# Mutating a nanobody against a PTS transporter subunit

The target was the lactose/cellobiose PTS transporter subunit IIB from Bacillota.

Target sequence: MKKIMLVCSAGMSTSLLVKKMQVAALDQGKQVEIFAIAESEVKNHTDVNAVLLGPQVRFLLGKITDMLAKNSIPVEVIGSVNYGTMNGDAVLKQAYEIMKE

Starting nanobody sequence: QVQLVESGGGLVQAGDSLRLACAASGITENLQVMGWFRQAPGKEREYIARIDIGDGSTYYADSVKGRYTISRDNAKNTAYLQMNSLKPEDTANYYCAALSLVITKSITISKLYWGQGTQVTVSS

Modelled complex:
């Protein structure tokens, strides 16, 4: 089971994006766990396959990448257009592209 | 925490209609989407249709578009799949699925639930 972690600022936008990503996975027949957390919780979730950062926390990219480097977990910022439009399919695709290692 | 029970399957002739029901029970307050899948012998599971519990919006796979209609009764936590103009290639085990979002102050988790399936057989 693949696990995708989003790191975002808190709010309803995050819940909607998680929902739309999981709907996209469902439509594609993919078995995946998708969840979102605040930055303060990242160190408690090192059993994931990919991490995507919301654009509002882009400044954390270096910190989170370094924190997760020991586990070889890829980290990337969600494309601003895809985040702003809540494009669950595109964000899901981005996650799978960075997991291909 | 959520149980899904499908009903309404059976043996029919090509051109016939069937109505499937998927009843959700348990902790249903967080349900966001209900949907239908099918799996024919020797094939991968195919996503057929889904409905958003909140706004009622629907999506259909191209293979069934125009022939199948998904609907819901929120008071009964039940989704329906009306299948018209059935063809032998629609023969499959039909599964209900439900998407739940669990939201706490620190985490948002999606969960998927699956029914056990109901068989639809369409003879020529």
């Amino acid at each position: 089971m693949k696990k995708i972690m989003l790191v975002c600022s808190a709010g309803m936008s995050t819940s909607l994006l998680v929902k739309k990503m999981q709907v996209a996975a469902l439509d594609q027949g993919k078995q995946v766990e998708i969840f979102a957390i605040a930055e303060s919780e990242v160190k408690n979730h090192t059993d994931v396959n990919a991490v995507l950062l919301g654009p509002q926390v882009r400044f954390l990219l270096g910190k989170i990448t370094d924190m997760l480097a020991k586990n070889s977990i890829p980290v990337e910022v969600i494309g601003s257009v895809n985040y702003g439009t809540m494009n669950g399919d595109a964000v899901l695709k981005q996650a799978y592209e960075i997991m291909k290692e | 925490q959520v149980q899904l029970v499908e009903s309404g399957g059976g043996l029919v002739q090509a051109g016939d209609s069937l109505r499937l029901a998927c009843a959700a029970s348990g902790i249903t307050e967080n349900l966001q989407v209900m949907g239908w899948f099918r799996q024919a012998p020797g094939k991968e599971r195919e996503y057929i249709a889904r409905i958003d519990i909140g706004d009622g919006s629907t999506y259909y796979a191209d293979s069934v578009k125009g022939r199948y209609t998904i609907s819901r009764d929120n008071a009964k936590n039940t989704a329906y799949l009306q299948m018209n103009s059935l063809k032998p290639e629609d023969t499959a085990n039909y599964y209900c699925a439900a998407l739940s979002l669990v939201i706490t102050k620190s985490i948002t988790i999606s969960k998927l639930y699956w029914g056990q399936g109901t068989q639809v057989t369409v003879s020529s």

All structures and outcomes here were predicted by a structural model and, though plausible, have not been checked by experiment.

## CDR2 and the target helix

The first mutant changed the nanobody's arginine 50 to methionine in CDR2 and isoleucine 107 to threonine in CDR3 (numbering each chain sequentially). Predicted affinity fell sharply. Arg50 had lain against Val23 of the target helix and formed a salt bridge with its Asp27, while Ile107 had rested on Phe35 and Ile37 of a target strand. The mutant could not be placed reliably, and this pair alone could not show which mutation was responsible.

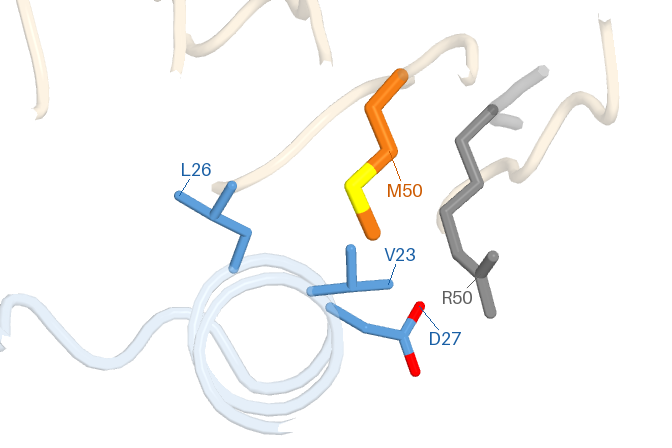
Arginine 50 to methionine near target Val23, Leu26 and Asp27, with the old side chain gray, the new one orange and target residues blue. These views use one predicted model apiece and draw its polar contacts as dashes; the text goes by what most predictions agree on, which may be fewer bonds.

Changing aspartate 52 to tyrosine, in CDR2, left predicted affinity about the same, and the parent sequence was retained. A salt bridge to target Lys19 gave way to packing against that lysine, and the binder's Phe37 and Leu99 gained contacts with the helix. The added packing may have offset the lost charge pair.

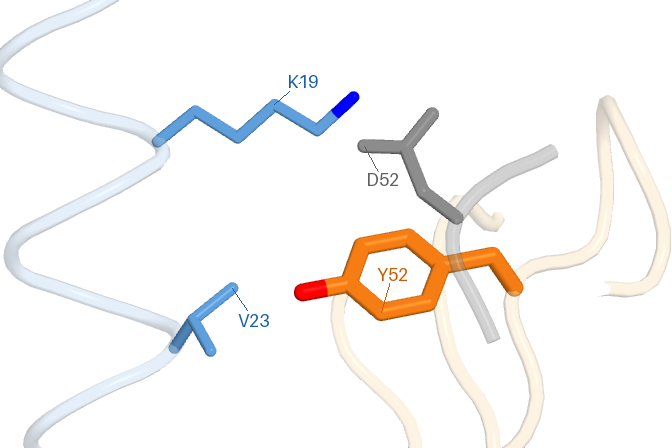
Aspartate 52 to tyrosine, with target Lys19 and Val23.

With arginine 50 to leucine, predicted affinity fell steeply. No dependable binding mode emerged. Leucine, like methionine, is hydrophobic and cannot pair with target Asp27, so the salt bridge was probably what mattered. Losing Arg50 could thus have been enough to explain the first mutant.

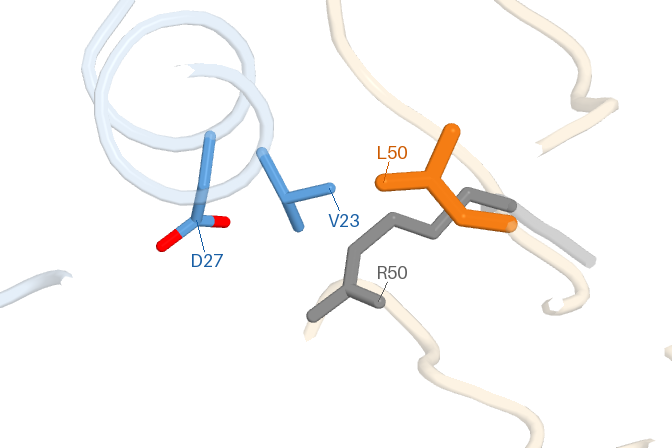
Arginine 50 to leucine, with target Val23 and Asp27.

## CDR3 along the target strand

Serine 106 to glycine, in CDR3, made no real difference to predicted affinity and was not kept. The serine had touched target Glu41, whereas glycine only grazed Ala10, Ala36 and Ile37. The contact with Glu41 apparently contributed little.

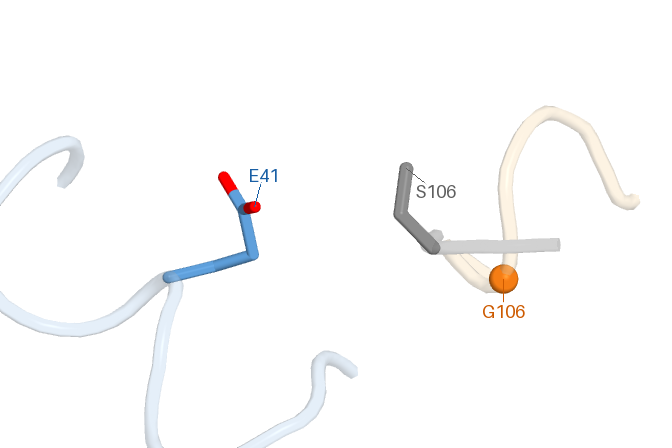
Serine 106 to glycine, with target Glu41.

Further along CDR3, serine 110 to tyrosine caused a large fall in predicted affinity. Ser110 had sat between the target's helix and strand, touching and hydrogen bonding to Gln22 while its backbone paired with that of Ile34. The model found no convincing arrangement for the mutant, plausibly because an aromatic ring could not fit where the chains ran so close.

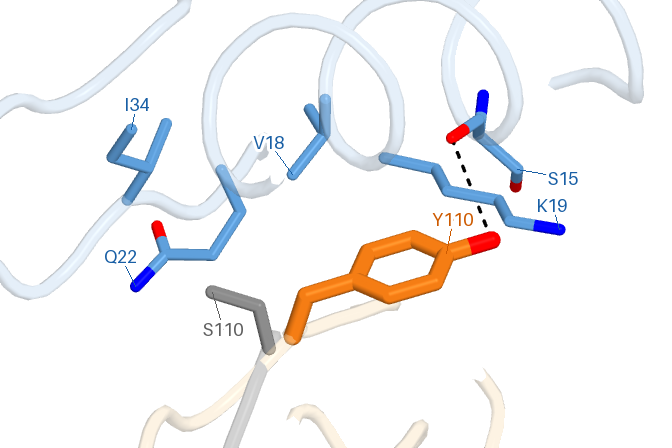
Serine 110 to tyrosine, with target Ser15, Val18, Lys19, Gln22 and Ile34.

Predicted affinity also fell with serine 110 to histidine, though less severely. Again the complex could not be modelled with confidence. Histidine can form hydrogen bonds, as serine had with target Gln22, so its bulk was the likelier problem.

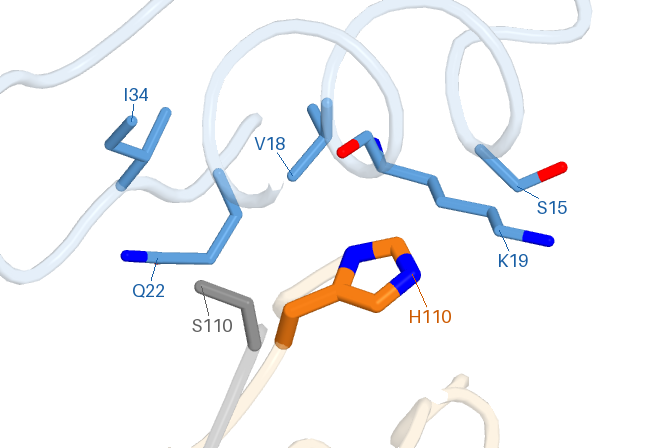
Serine 110 to histidine, with target Ser15, Val18, Lys19, Gln22 and Ile34.

Serine 110 to glycine raised predicted affinity, and this mutant became the parent sequence. Gly110 preserved the main-chain pairing with target Ile34 and hydrogen bonded to Gln22 through its own backbone. No side chain was needed to hold these partners, and removing it probably let the loop settle more comfortably.

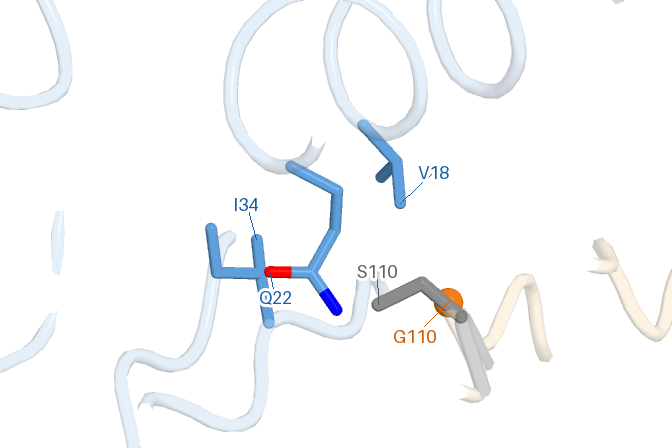
Serine 110 to glycine, with target Val18, Gln22 and Ile34.

## Where the target helix turns into the strand

After leucine 112 to asparagine, in CDR3, predicted affinity was essentially unchanged, so the parent sequence stood. Asn112 maintained the leucine's contact with target Leu26 and added hydrogen bonds to Gln22 and the backbone of Lys30. The binder's Ile109 and Lys111 came against target Glu33, but its Gln32 lost a hydrogen bond to Lys19. These gains and losses may have cancelled, particularly as polar groups must give up water to bond at an interface.

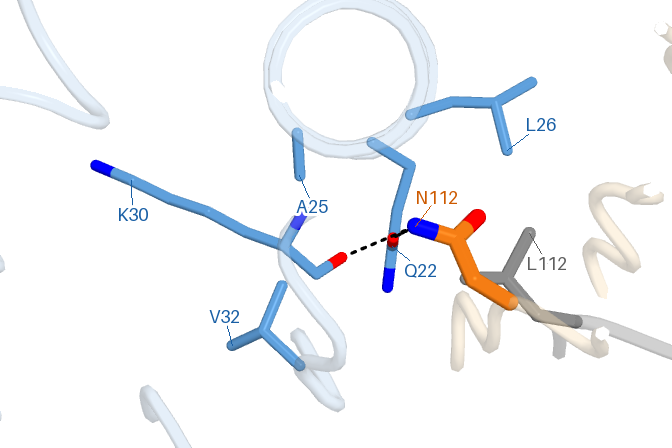
Leucine 112 to asparagine, with target Gln22, Leu26 and Lys30.

The next mutant combined lysine 111 to asparagine with leucine 112 to asparagine. Predicted affinity rose, and both were carried forward. Lys111 had only brushed target Gln22, whereas Asn111 lay against Glu33 and hydrogen bonded to it. Asn112 again bonded to target Gln22 and the Lys30 backbone. Since Asn112 alone had been neutral, the mutation at 111 appeared to make the difference, perhaps because a short amide met Glu33 more readily than a long, flexible lysine. Whether it needed Asn112 beside it was not tested.

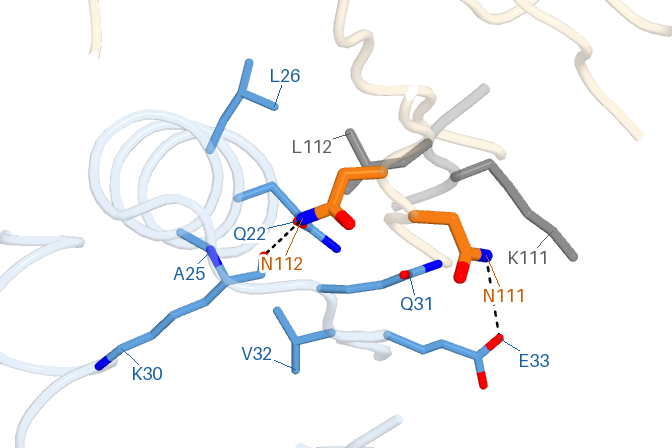
Lysine 111 to asparagine and leucine 112 to asparagine, with target Gln22, Leu26, Lys30 and Glu33.

## The early and middle turns of the target helix

Glycine 110 to valine lowered predicted affinity. The backbone hydrogen bonds to target Gln22 and Ile34 survived, and the new side chain touched Val18, Lys19 and Gln22. Among other shifts, however, the binder's Leu101 lost its hold on Val18 and Lys19. Valine seemed to gain its contacts by displacing a neighbor that already covered that surface.

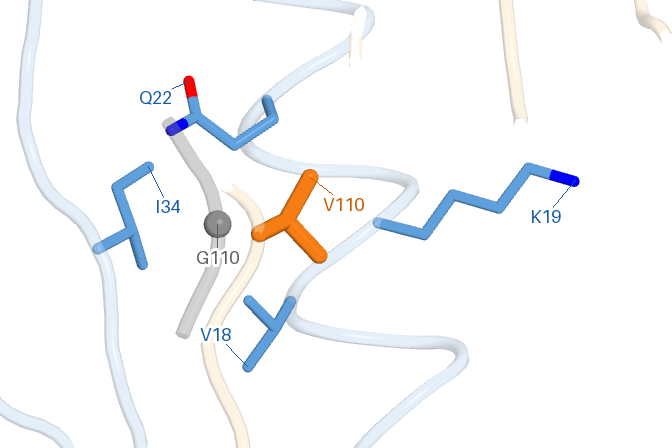
Glycine 110 to valine, with target Val18, Lys19, Gln22 and Ile34.

On changing isoleucine 103 to tryptophan, in CDR3, predicted affinity fell. Ile103 had leaned on target Ser15, near the start of the helix, but the tryptophan found no lasting partner. Its large ring may not have fitted there, and a new contact between framework Trp114 and target Leu26 did not compensate.

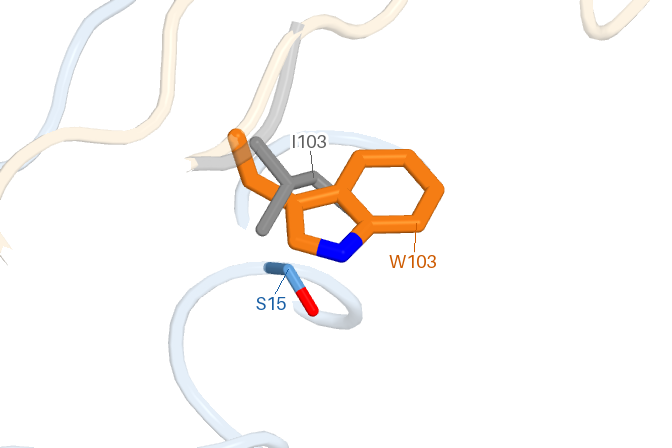
Isoleucine 103 to tryptophan, with target Ser15.

Aspartate 52 to glutamate in CDR2 and threonine 108 to valine in CDR3 together brought a rise in predicted affinity, and both entered the parent sequence. Glu52 retained the salt bridge to target Lys19. Val108, like the threonine, sat against Ser15 and Val18 and paired with the backbone of Ala36. Elsewhere, the binder's Asn112 and Trp114 gained contact with target Leu26, while Arg50 lost some packing against Asp27. Glutamate's longer reach may have eased the charge pairing, and valine may have better suited the nonpolar Val18, but neither mutation was tested alone.

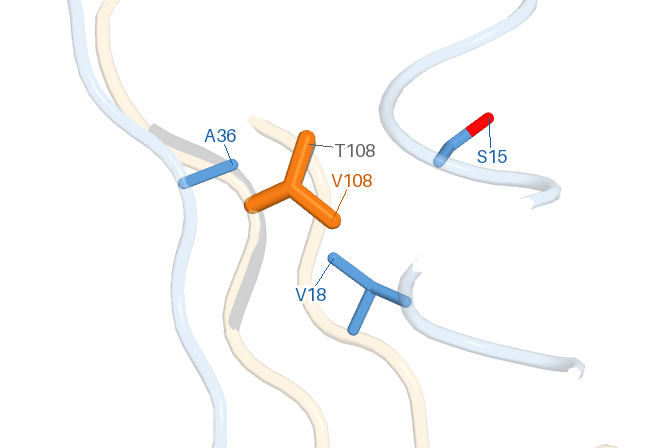
Threonine 108 to valine, with target Ser15, Val18 and Ala36.

Predicted affinity dropped with glycine 110 to alanine. Ala110 kept the backbone hydrogen bonds and pressed against target Gln22, but the binder's Leu101 lost contact with Val18 and its Asn111 no longer bonded to Glu33. Even a methyl group seemed enough to disturb the loop, consistent with glycine outperforming every other residue tried here.

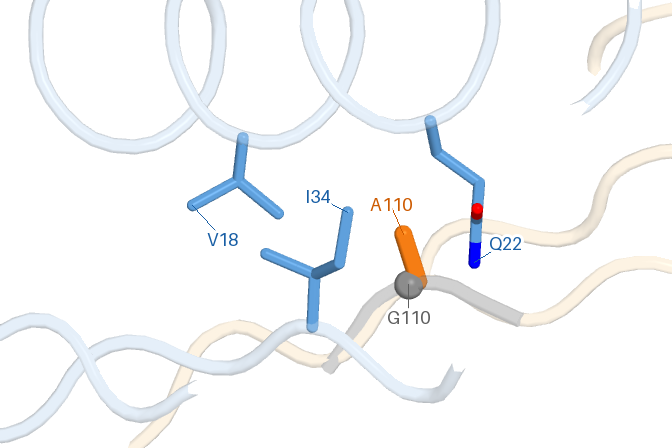
Glycine 110 to alanine, with target Val18, Gln22 and Ile34.

## The base and middle of CDR3

At the base of CDR3, alanine 97 to glycine increased predicted affinity and was adopted. Either residue made only glancing contact with target Leu26, so the contacts did not explain the gain. Extra backbone freedom at the start of the loop was one possibility.

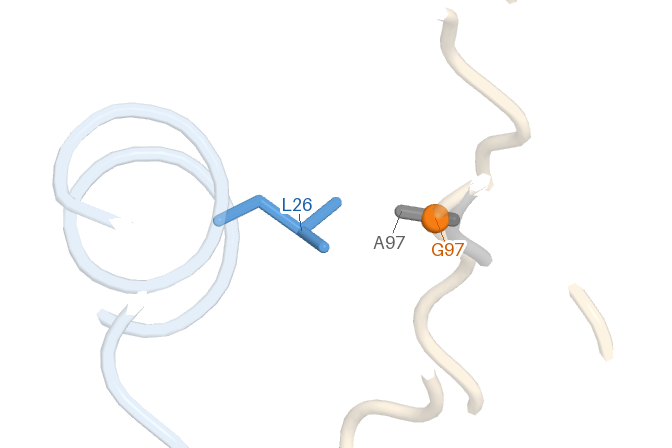
Alanine 97 to glycine, with target Leu26.

Predicted affinity held roughly steady with isoleucine 107 to alanine, which was not carried forward. The isoleucine had covered target Phe35 and Ile37, whereas alanine scarcely reached Ala36 and Ile37. That hydrophobic contact apparently mattered less than its appearance suggested.

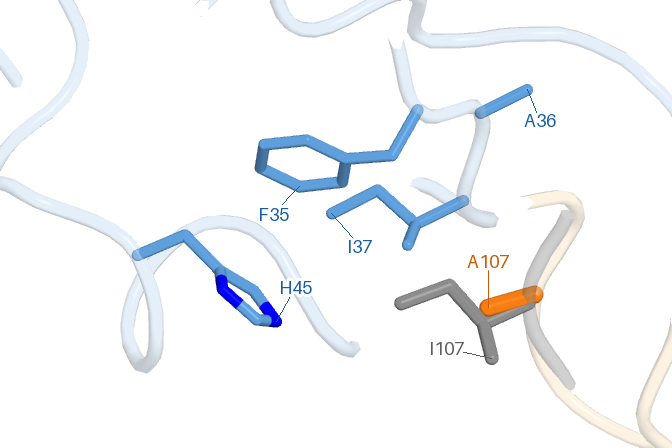
Isoleucine 107 to alanine, with target Phe35, Ala36, Ile37 and His45.

Tyrosine 113 to threonine, at the end of CDR3, reduced predicted affinity. Tyr113 had only skimmed target Leu26, and threonine made no persistent contact. The binder's Asn111 also lost its packing against target Glu33, suggesting that the tyrosine had helped indirectly by supporting the shape of the loop.

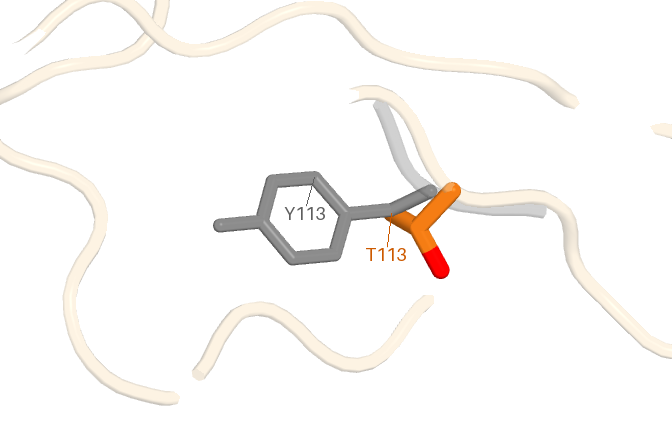
Tyrosine 113 to threonine, with no target residue near enough to be drawn.

When isoleucine 107 to arginine was paired with asparagine 111 to isoleucine, predicted affinity fell. Arg107 stayed against target Ile37 and gained a salt bridge to Glu41, but left Phe35. Ile111 still touched target Glu33 but could not make the asparagine's hydrogen bond. Given that position 107 had tolerated alanine, the lost bond was a reasonable suspect, although the arginine could also have been costly.

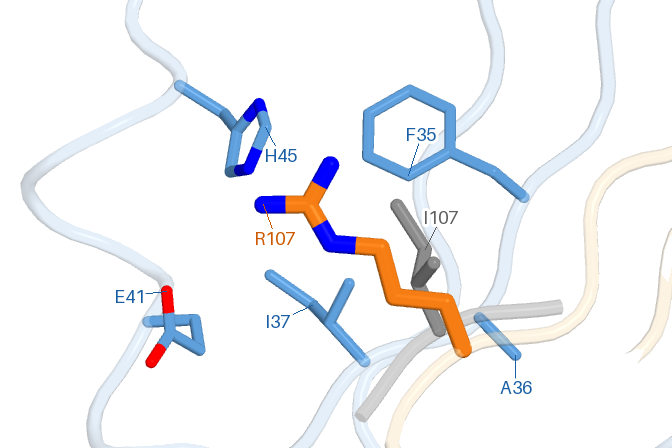
Isoleucine 107 to arginine, with target Phe35, Ile37 and Glu41.

A mutant carrying alanine 98 to proline and valine 108 to isoleucine showed a steep fall in predicted affinity. Ala98 had been at the fringe of target Leu26, while Val108 had nestled against Ser15 and Val18 and bonded to the Ala36 backbone. There was no trustworthy model of the new complex. Proline may have distorted the base of CDR3, or isoleucine may have crowded the helix, and the effects could not be separated.

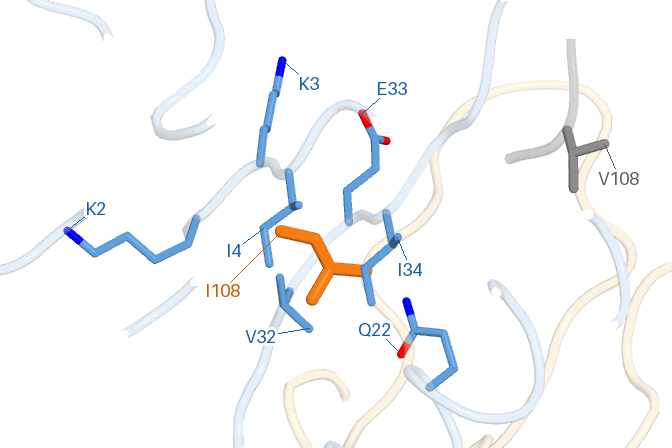
Valine 108 to isoleucine, laid onto the parent sequence's pose, with target residues including Gln22, Val32, Glu33 and Ile34.

## The interface as a whole

The best design carried aspartate 52 to glutamate, alanine 97 to glycine, threonine 108 to valine, serine 110 to glycine, lysine 111 to asparagine and leucine 112 to asparagine. Its predicted affinity was far above that of the starting nanobody, and its interface was modelled with confidence.

Final nanobody sequence: QVQLVESGGGLVQAGDSLRLACAASGITENLQVMGWFRQAPGKEREYIARIEIGDGSTYYADSVKGRYTISRDNAKNTAYLQMNSLKPEDTANYYCGALSLVITKSIVIGNNYWGQGTQVTVSS

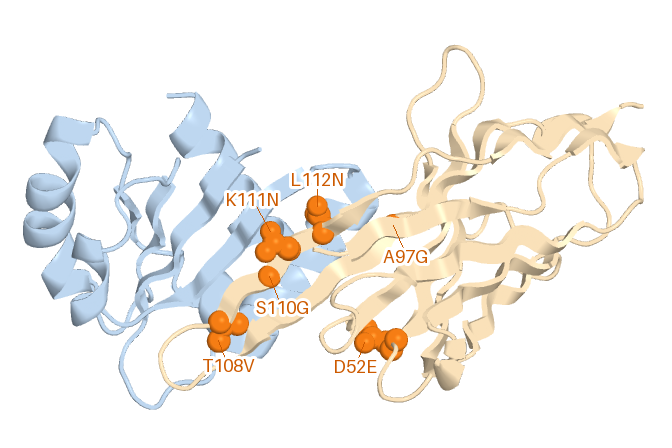
The whole final complex, with the target pale blue, the binder pale orange and side chains that differ from the start as orange spheres.

The predictions favored a binder that laid CDR3 along the target strand, with backbone hydrogen bonds from positions 108 and 110 to Ala36 and Ile34. Glycine was preferred at 110, and asparagine at 111 supplied a short hydrogen-bonding partner for target Glu33. Valine at 108 and asparagine at 112 fitted this arrangement, though each was adopted only as part of a pair.

Along the target helix, the predictions favored arginine at 50 opposite Asp27. Glutamate at 52 paired with Lys19, but that position seemed less dependent on charge. The binder's Leu99, Leu101 and Ile103, with framework Phe37 and Trp114, gave the helix a hydrophobic cover from Ser15 to Leu26, although only Ile103 among them was tested. At the base of CDR3, glycine at 97 and tyrosine at 113 were preferred despite hardly meeting the target, while positions 106 and 107 tolerated smaller residues.

The changes to avoid, by these predictions, were a side chain at 110, a hydrophobic replacement for Arg50, tryptophan at 103 and threonine at 113, along with the pairings of Arg107 with Ile111 and Pro98 with Ile108.